# Shaping a nanobody against ribosomal protein bL21

A leucine on a beta strand of the target offers a binder two kinds of contact: a greasy side chain to lean on and a backbone to hydrogen-bond with. It belongs to the large ribosomal subunit protein bL21 from the Microgenomates group. Every structure and outcome described here is a computer prediction, and real binding may differ.

Target sequence: MKYAVMAISGSQYLVEESKQYTVDRLKAKEGDKLNSNQVLLIVDDKSVKIGQPLVKDAKIEYKVIKHYKGKKLRVFTYKAKSRYRRRIGFRPYLTDIQILKISTATKAKK

Starting nanobody: DVQLVESGGGLVNPGGSLRLSCAASGRTSRIATMGWFRQAPGKEREFVVAITGIPGRPDAVSLEGRFTISRDNAKNTVYLQINSLRPEDTAVYYCASSGPGRRLGSESPEDYDYWGQGTLVTVSS

Residues are numbered sequentially along each chain, with no antibody scheme. The leucine is target L14. The nanobody's CDR3 loop runs along its strand, CDR2 covers a hydrophobic patch of target V5, L41 and I50, and CDR1 reaches target M1, L14 and E16. Each design makes replacements in the incumbent, the best nanobody so far.

## Design 1: S29A and G101F

S29 in CDR1 has no steady partner, while G101 in CDR3 forms a backbone hydrogen bond with target L14. Per the model, S29A with G101F probably impairs recognition severely, and both are dropped. No reliable binding pose emerges. A phenyl ring may not fit where the backbones meet, though its effect is not isolated.

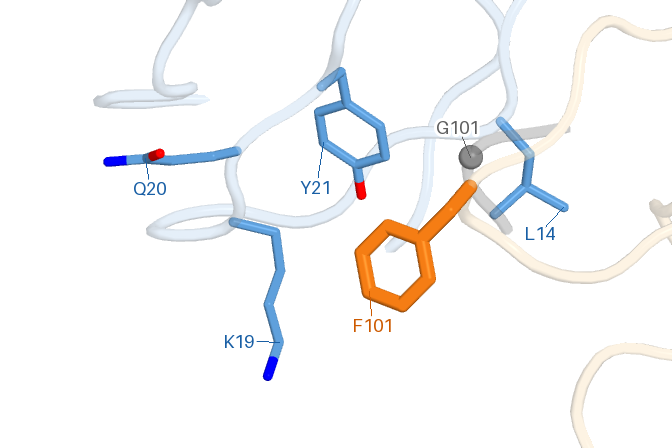
G101F near target L14, K19, Q20 and Y21, with the old side chain gray, the new one orange and target residues blue. Dashes in these pictures mark polar contacts in a single prediction; the text counts only contacts that most of the models share.

## Design 2: R30H and R102E

R30 in CDR1 rests on target M1 and forms a salt bridge with E16. R102 in CDR3 grazes target Q12, Y13 and L14. As modelled, R30H and R102E render the binder far less sticky, so the incumbent stays. The variant cannot be placed with confidence. Losing positive charge, especially opposite target E16, is a plausible cause.

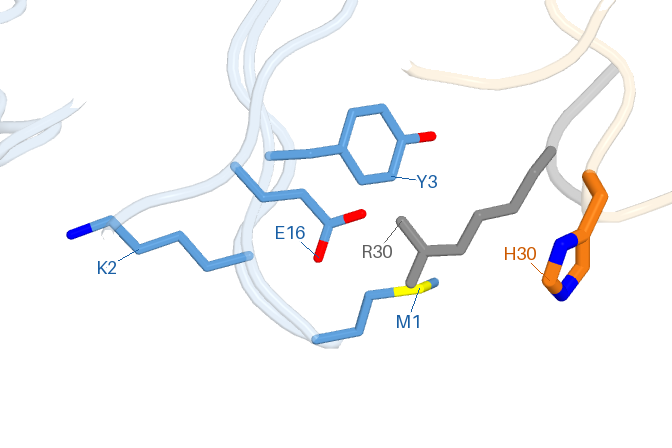
R30H with target M1, K2, Y3 and E16.

## Design 3: R102K and L104I

R102 skims the target strand. L104, also in CDR3, lies against target V5, Q12 and Y13 and bonds backbone to backbone with Q12. According to the prediction, the R102K and L104I variant binds better than the incumbent, and it takes over. The pose shifts, but both positions keep their partners. Isoleucine's branching favors extended backbones and may suit this strand pairing, although the lysine could also contribute.

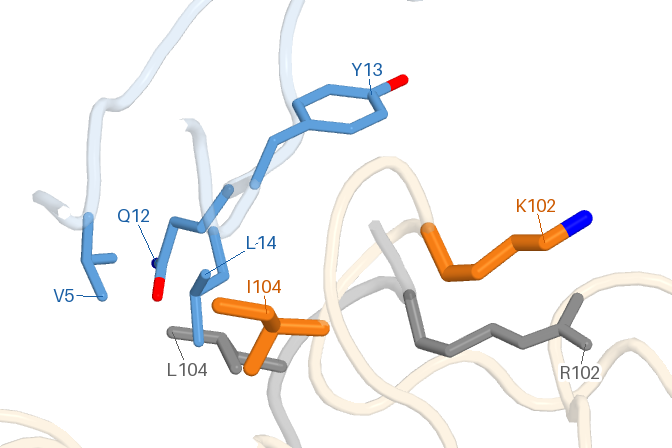
L104I and R102K beside target V5, Q12, Y13 and L14.

## Design 4: G99P and E107D

Neither G99 nor E107, both in CDR3, touches the target steadily. The model suggests that G99P with E107D greatly impairs recognition, and neither is kept. The new residues also make no steady contact. Binder I104 gains target L14, but binder A32 loses it, and binder R30 stops resting on target M1. Proline's rigidity may distort the loop, or the shorter acid may matter indirectly.

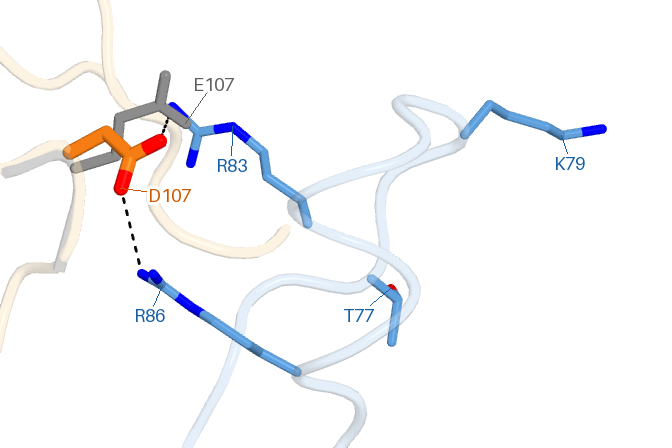
E107D with target T77, K79, R83 and R86.

## Design 5: R30Q and G99A

R30Q neutralizes the residue that meets target M1 and E16, while G99A adds a methyl group at a position without a partner. In the computed complex, the pair leaves the binder much less sticky and is discarded. The pose moves, and neither new residue holds the target. Glutamine cannot form the salt bridge, which may explain part of the loss.

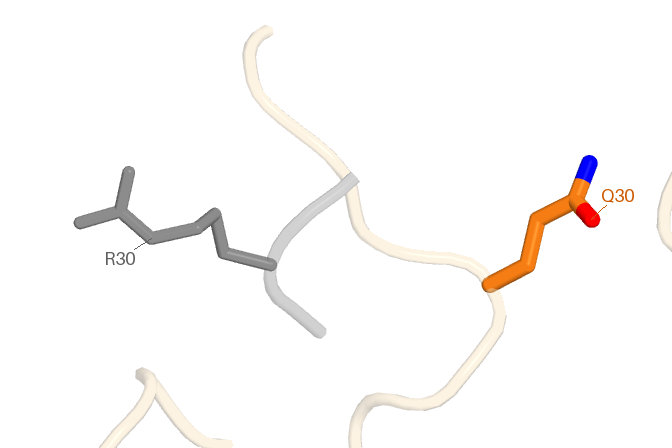
R30Q, with the old binder laid onto the new pose and no target residue close enough to draw.

## Design 6: R57S and I104V

R57 in CDR2 brushes target Q12 and L40, and binder I104 sits against target V5, Q12 and Y13. The R57S and I104V variant is predicted to bind far worse than the incumbent, which remains. In a shifted pose, S57 has no steady partner, and V104 keeps its backbone bond but loses target V5. Valine, one carbon smaller, may fall short of that hydrophobic surface. A new backbone hydrogen bond from binder S29 to target Y3 apparently does not compensate.

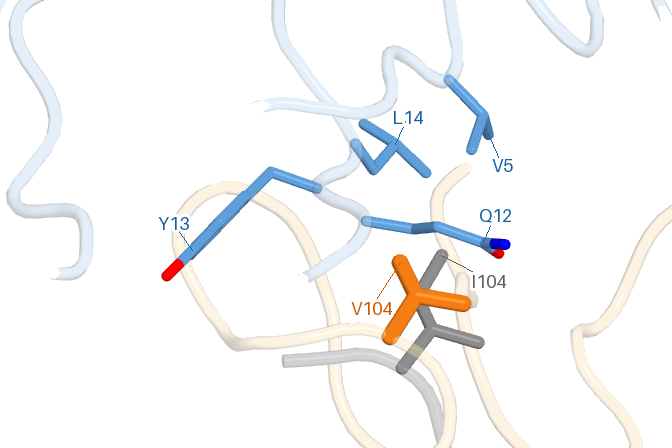
I104V among target V5, Q12, Y13 and L14.

## Design 7: S29I and G101L

The incumbent's S29 lightly touches target M1 and Y3, and its G101 bonds to the backbone of target L14. Per the model, S29I with G101L probably damages recognition badly, so both are rejected. No dependable pose is found. As in design 1, a bulky residue at binder position 101 may force the backbones apart.

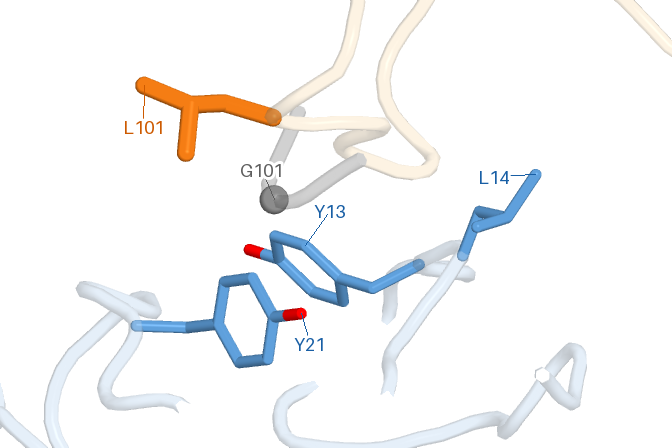
G101L laid onto the earlier design's pose, with target Y13, L14 and Y21.

## Design 8: R57Y and I104L

R57Y puts a ring where arginine grazes target Q12 and L40, and I104L restores the original leucine beside target V5, Q12 and Y13. By this calculation, the replacements render the binder far less sticky, and neither survives. Its placement becomes uncertain. Because the starting nanobody docks with leucine, suspicion falls on the tyrosine or on the combination.

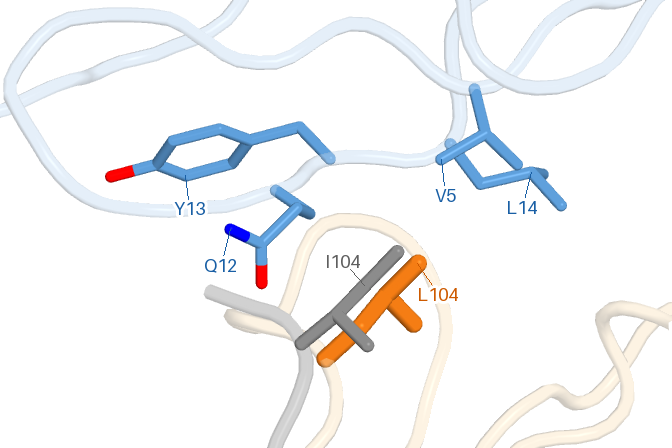
I104L beside target V5, Q12, Y13 and L14.

## Design 9: R30K and G99A

R30K keeps a positive charge at the position facing target M1 and E16, and G99A again alters a glycine with no partner. According to the prediction, this variant binds worse than the incumbent, which stands.

Neither new residue has a steady contact. The pose shifts so that binder I31 meets target Y3 and L14, binder R57 hydrogen-bonds to target Q12, and binder A32 leaves target L14. Lysine costs less than glutamine does in design 5, but the salt bridge seems to need arginine's reach or shape.

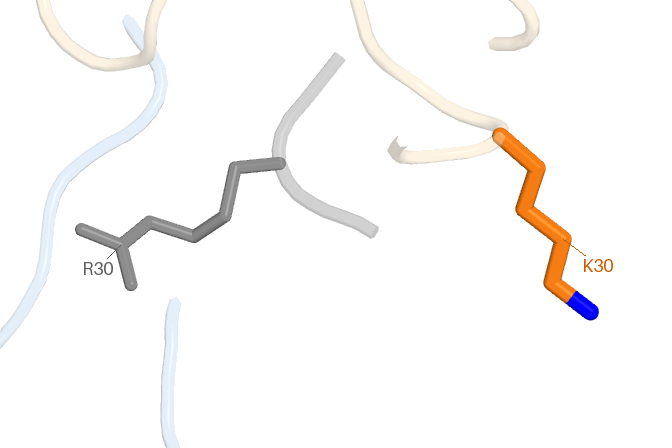
R30K, with the old binder laid onto the new pose and no target residue within drawing range.

## Design 10: S29R and S108A

S29 only brushes target M1 and Y3, and S108 in CDR3 has no lasting contact. Per the model, S29R with S108A probably enhances recognition, making this the incumbent. R29 grazes target Y3 and D45, while A108 remains unengaged. Attraction to the acidic D45 may help, but such faint contacts cannot settle which replacement matters.

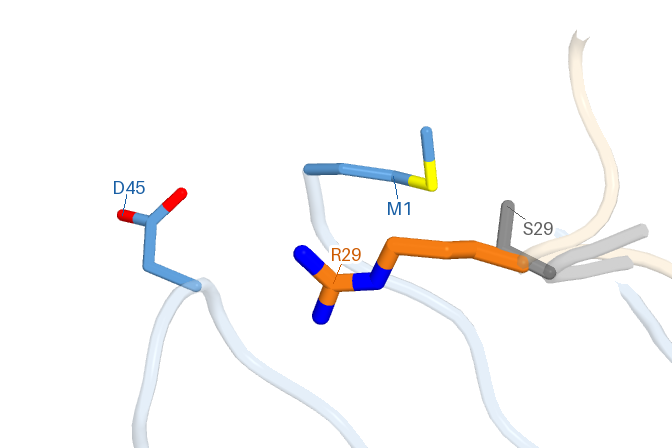
S29R with target M1 and D45.

## Design 11: I104L and E107R

I104L changes the branching of the side chain against target V5, Q12 and Y13, and E107R reverses a charge that has no steady target partner. As modelled, the pair makes the binder much less sticky and is set aside. L104 keeps the same contacts, including the backbone bond, and R107 gains none. The contacts do not explain this result.

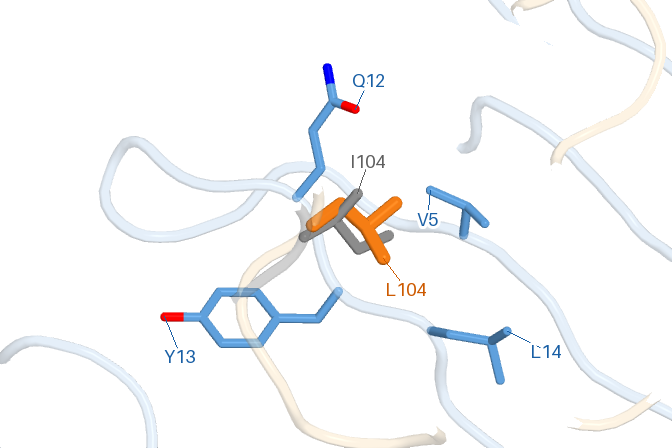
I104L with target V5, Q12, Y13 and L14.

## Design 12: P55G and I104R

P55 in CDR2 leans on target L41, while binder I104 covers target V5, Q12 and Y13. The P55G and I104R variant is expected to bind far worse than the incumbent and is dropped. It has no trustworthy pose. A charged arginine probably suits the surface around target V5 poorly, and glycine may loosen CDR2 while removing a nonpolar contact.

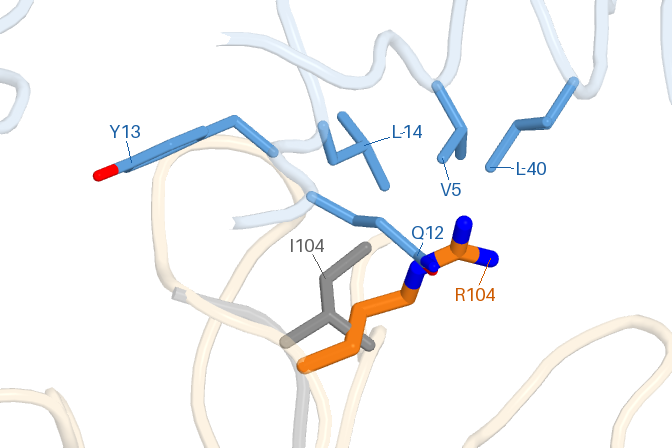
I104R laid onto the earlier design's pose, with target V5, Q12, Y13, L14 and L40.

## Design 13: G99S and I104V

G99S gives the unengaged glycine a small polar side chain, and I104V trims the residue touching target V5, Q12 and Y13. The model indicates that recognition probably suffers greatly, so the incumbent holds. S99 finds no partner, and V104 again keeps its backbone bond while losing target V5. This supports a need for reach at position 104, though lost flexibility at 99 may also count.

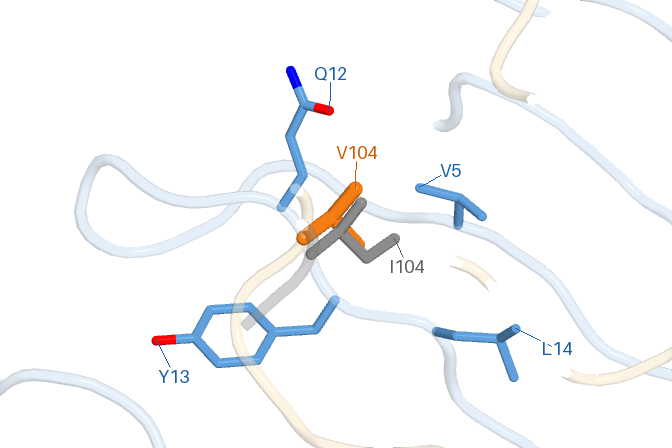
I104V beside target V5, Q12, Y13 and L14.

## Design 14: R29I and G101I

Binder R29 skims target Y3 and D45, and binder G101 pairs with the backbone of target L14. In the prediction, R29I and G101I render the binder far less sticky, and both are discarded. No convincing pose appears. Crowding at position 101 is again plausible, but isoleucine also removes the charge at 29.

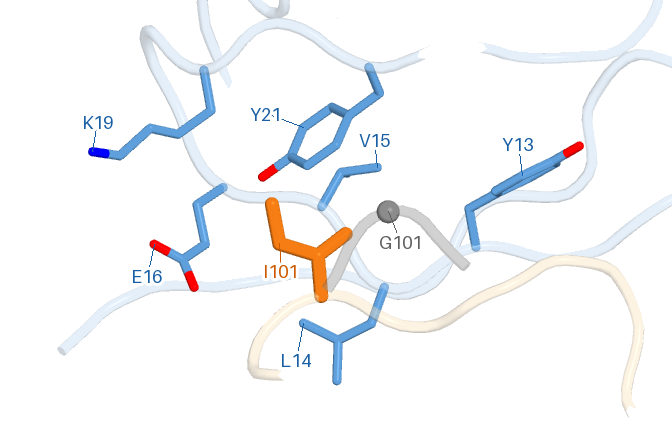
G101I laid onto the earlier design's pose, with target Y13, L14, V15, E16, K19 and Y21.

## Design 15: P55E and G101A

P55E puts an acid where proline meets target L41, and G101A adds just a methyl group beside the backbone bond to target L14. According to the prediction, this variant binds far worse than the incumbent, which stays. Its pose is unresolved. Even alanine may be too large at 101, although a charge against the hydrophobic patch could equally be responsible.

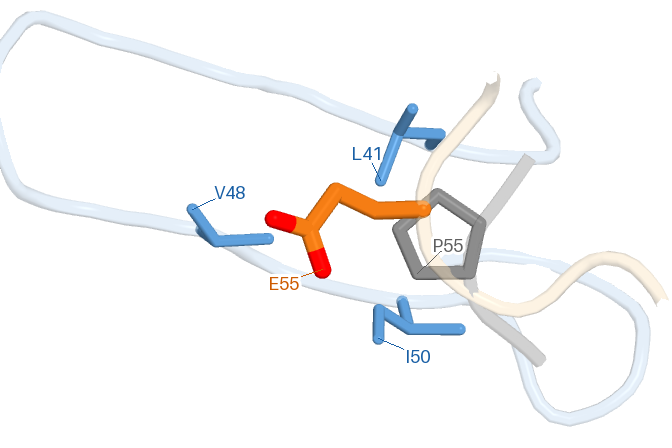
P55E with target L41, V48 and I50.

## Design 16: G53N and P58N

G53 and P58 in CDR2 have no steady contact with the target. Per the model, G53N with P58N probably enhances recognition, and both are carried forward. Neither asparagine gains a partner, so the contacts offer no explanation. An effect on the loop's shape is one possibility.

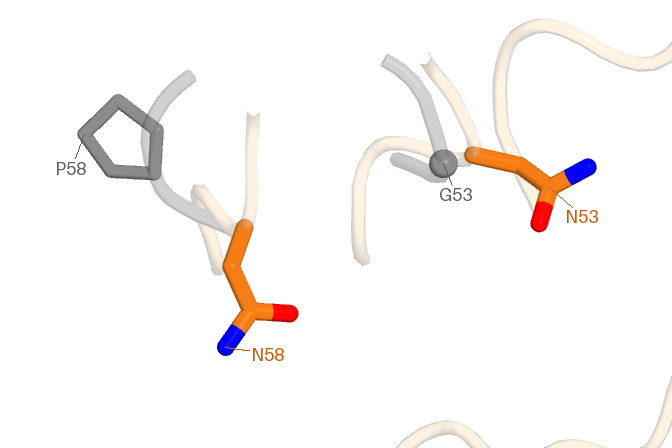
G53N and P58N, with no target residue close enough to draw.

## Design 17: G56F and R57K

G56 in CDR2 grazes target I50, and the incumbent's R57 hydrogen-bonds to target Q12. As computed, G56F and R57K leave the binder about as sticky as before, and the incumbent is retained.

In a shifted pose, F56 lies against target L40 and P53, and K57 against target Q12. Binder R29 gains a backbone hydrogen bond to target Y3, and binder I54 gains target Q12 and L40. However, binder I54 and P55 both lose target L41, so gains and losses may cancel.

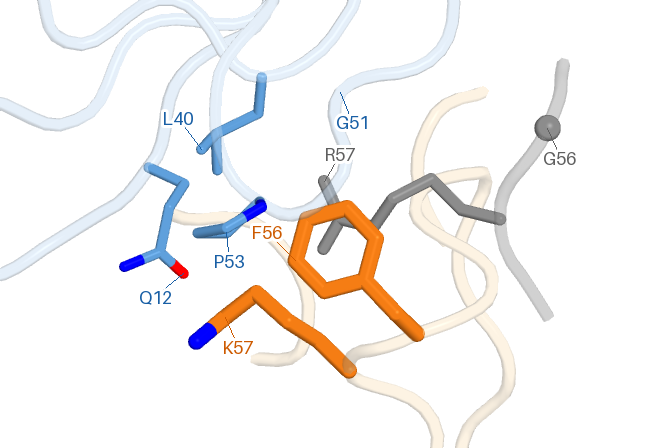
G56F and R57K with target Q12, L40, G51 and P53, the old binder laid onto the new pose.

## Design 18: R30M and R103Y

R30 touches target M1 and forms its salt bridge with E16, while R103 in CDR3 lies along target S11 and Y13. The R30M and R103Y variant is predicted to bind far worse than the incumbent and is rejected. It cannot be placed reliably. Methionine has no charge to offer target E16, and a rigid tyrosine may fit poorly where a flexible arginine lay.

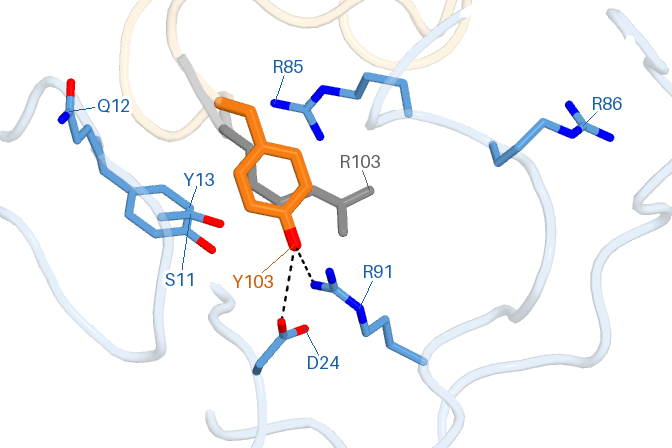
R103Y with target S11, Q12, Y13, D24, R85, R86 and R91.

## What this target wants

The overall best is design 16, predicted to bind far better than the start, with a confidently modelled interface. It carries S29R, G53N, P58N, R102K, L104I and S108A.

Final nanobody: DVQLVESGGGLVNPGGSLRLSCAASGRTRRIATMGWFRQAPGKEREFVVAITNIPGRNDAVSLEGRFTISRDNAKNTVYLQINSLRPEDTAVYYCASSGPGKRIGSEAPEDYDYWGQGTLVTVSS

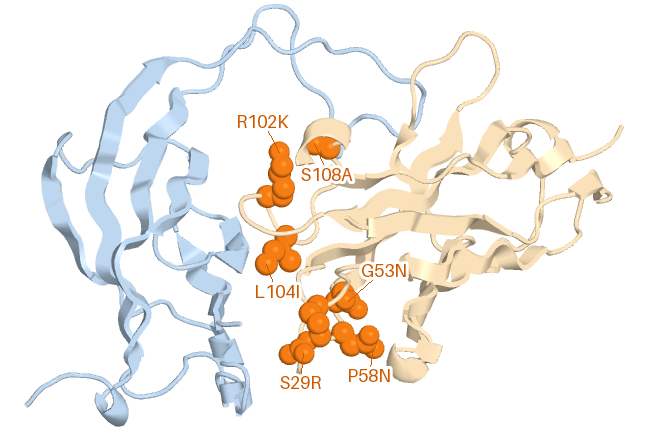
The whole final complex, with the target pale blue, the binder pale orange and side chains that differ from the start as orange spheres.

Because replacements come in pairs, preferences at single positions are inferences. The predictions favor a CDR3 that bonds to the backbone of target Q12 and L14, with glycine at binder position 101 for a close approach and isoleucine at 104 to reach target V5. Around these, binder A32 and P100 cover target L14, P100 also meets target Y21, and binder R103 lies along target S11 and Y13.

In CDR1, they favor arginine at 30 for the salt bridge to target E16, with binder R29 joining it against target M1. In CDR2, they favor nonpolar I54 and P55 on the patch of target V5, L41 and I50, with binder R57 hydrogen-bonding to target Q12. Framework K43 adds a contact with target Y78.

The predictions argue against adding a side chain at binder position 101, replacing R30, shortening or charging I104, and putting glycine or an acid at 55. They also counsel care with binder G99 and E107: neither touches the target steadily, yet every design that alters one is predicted to bind more weakly.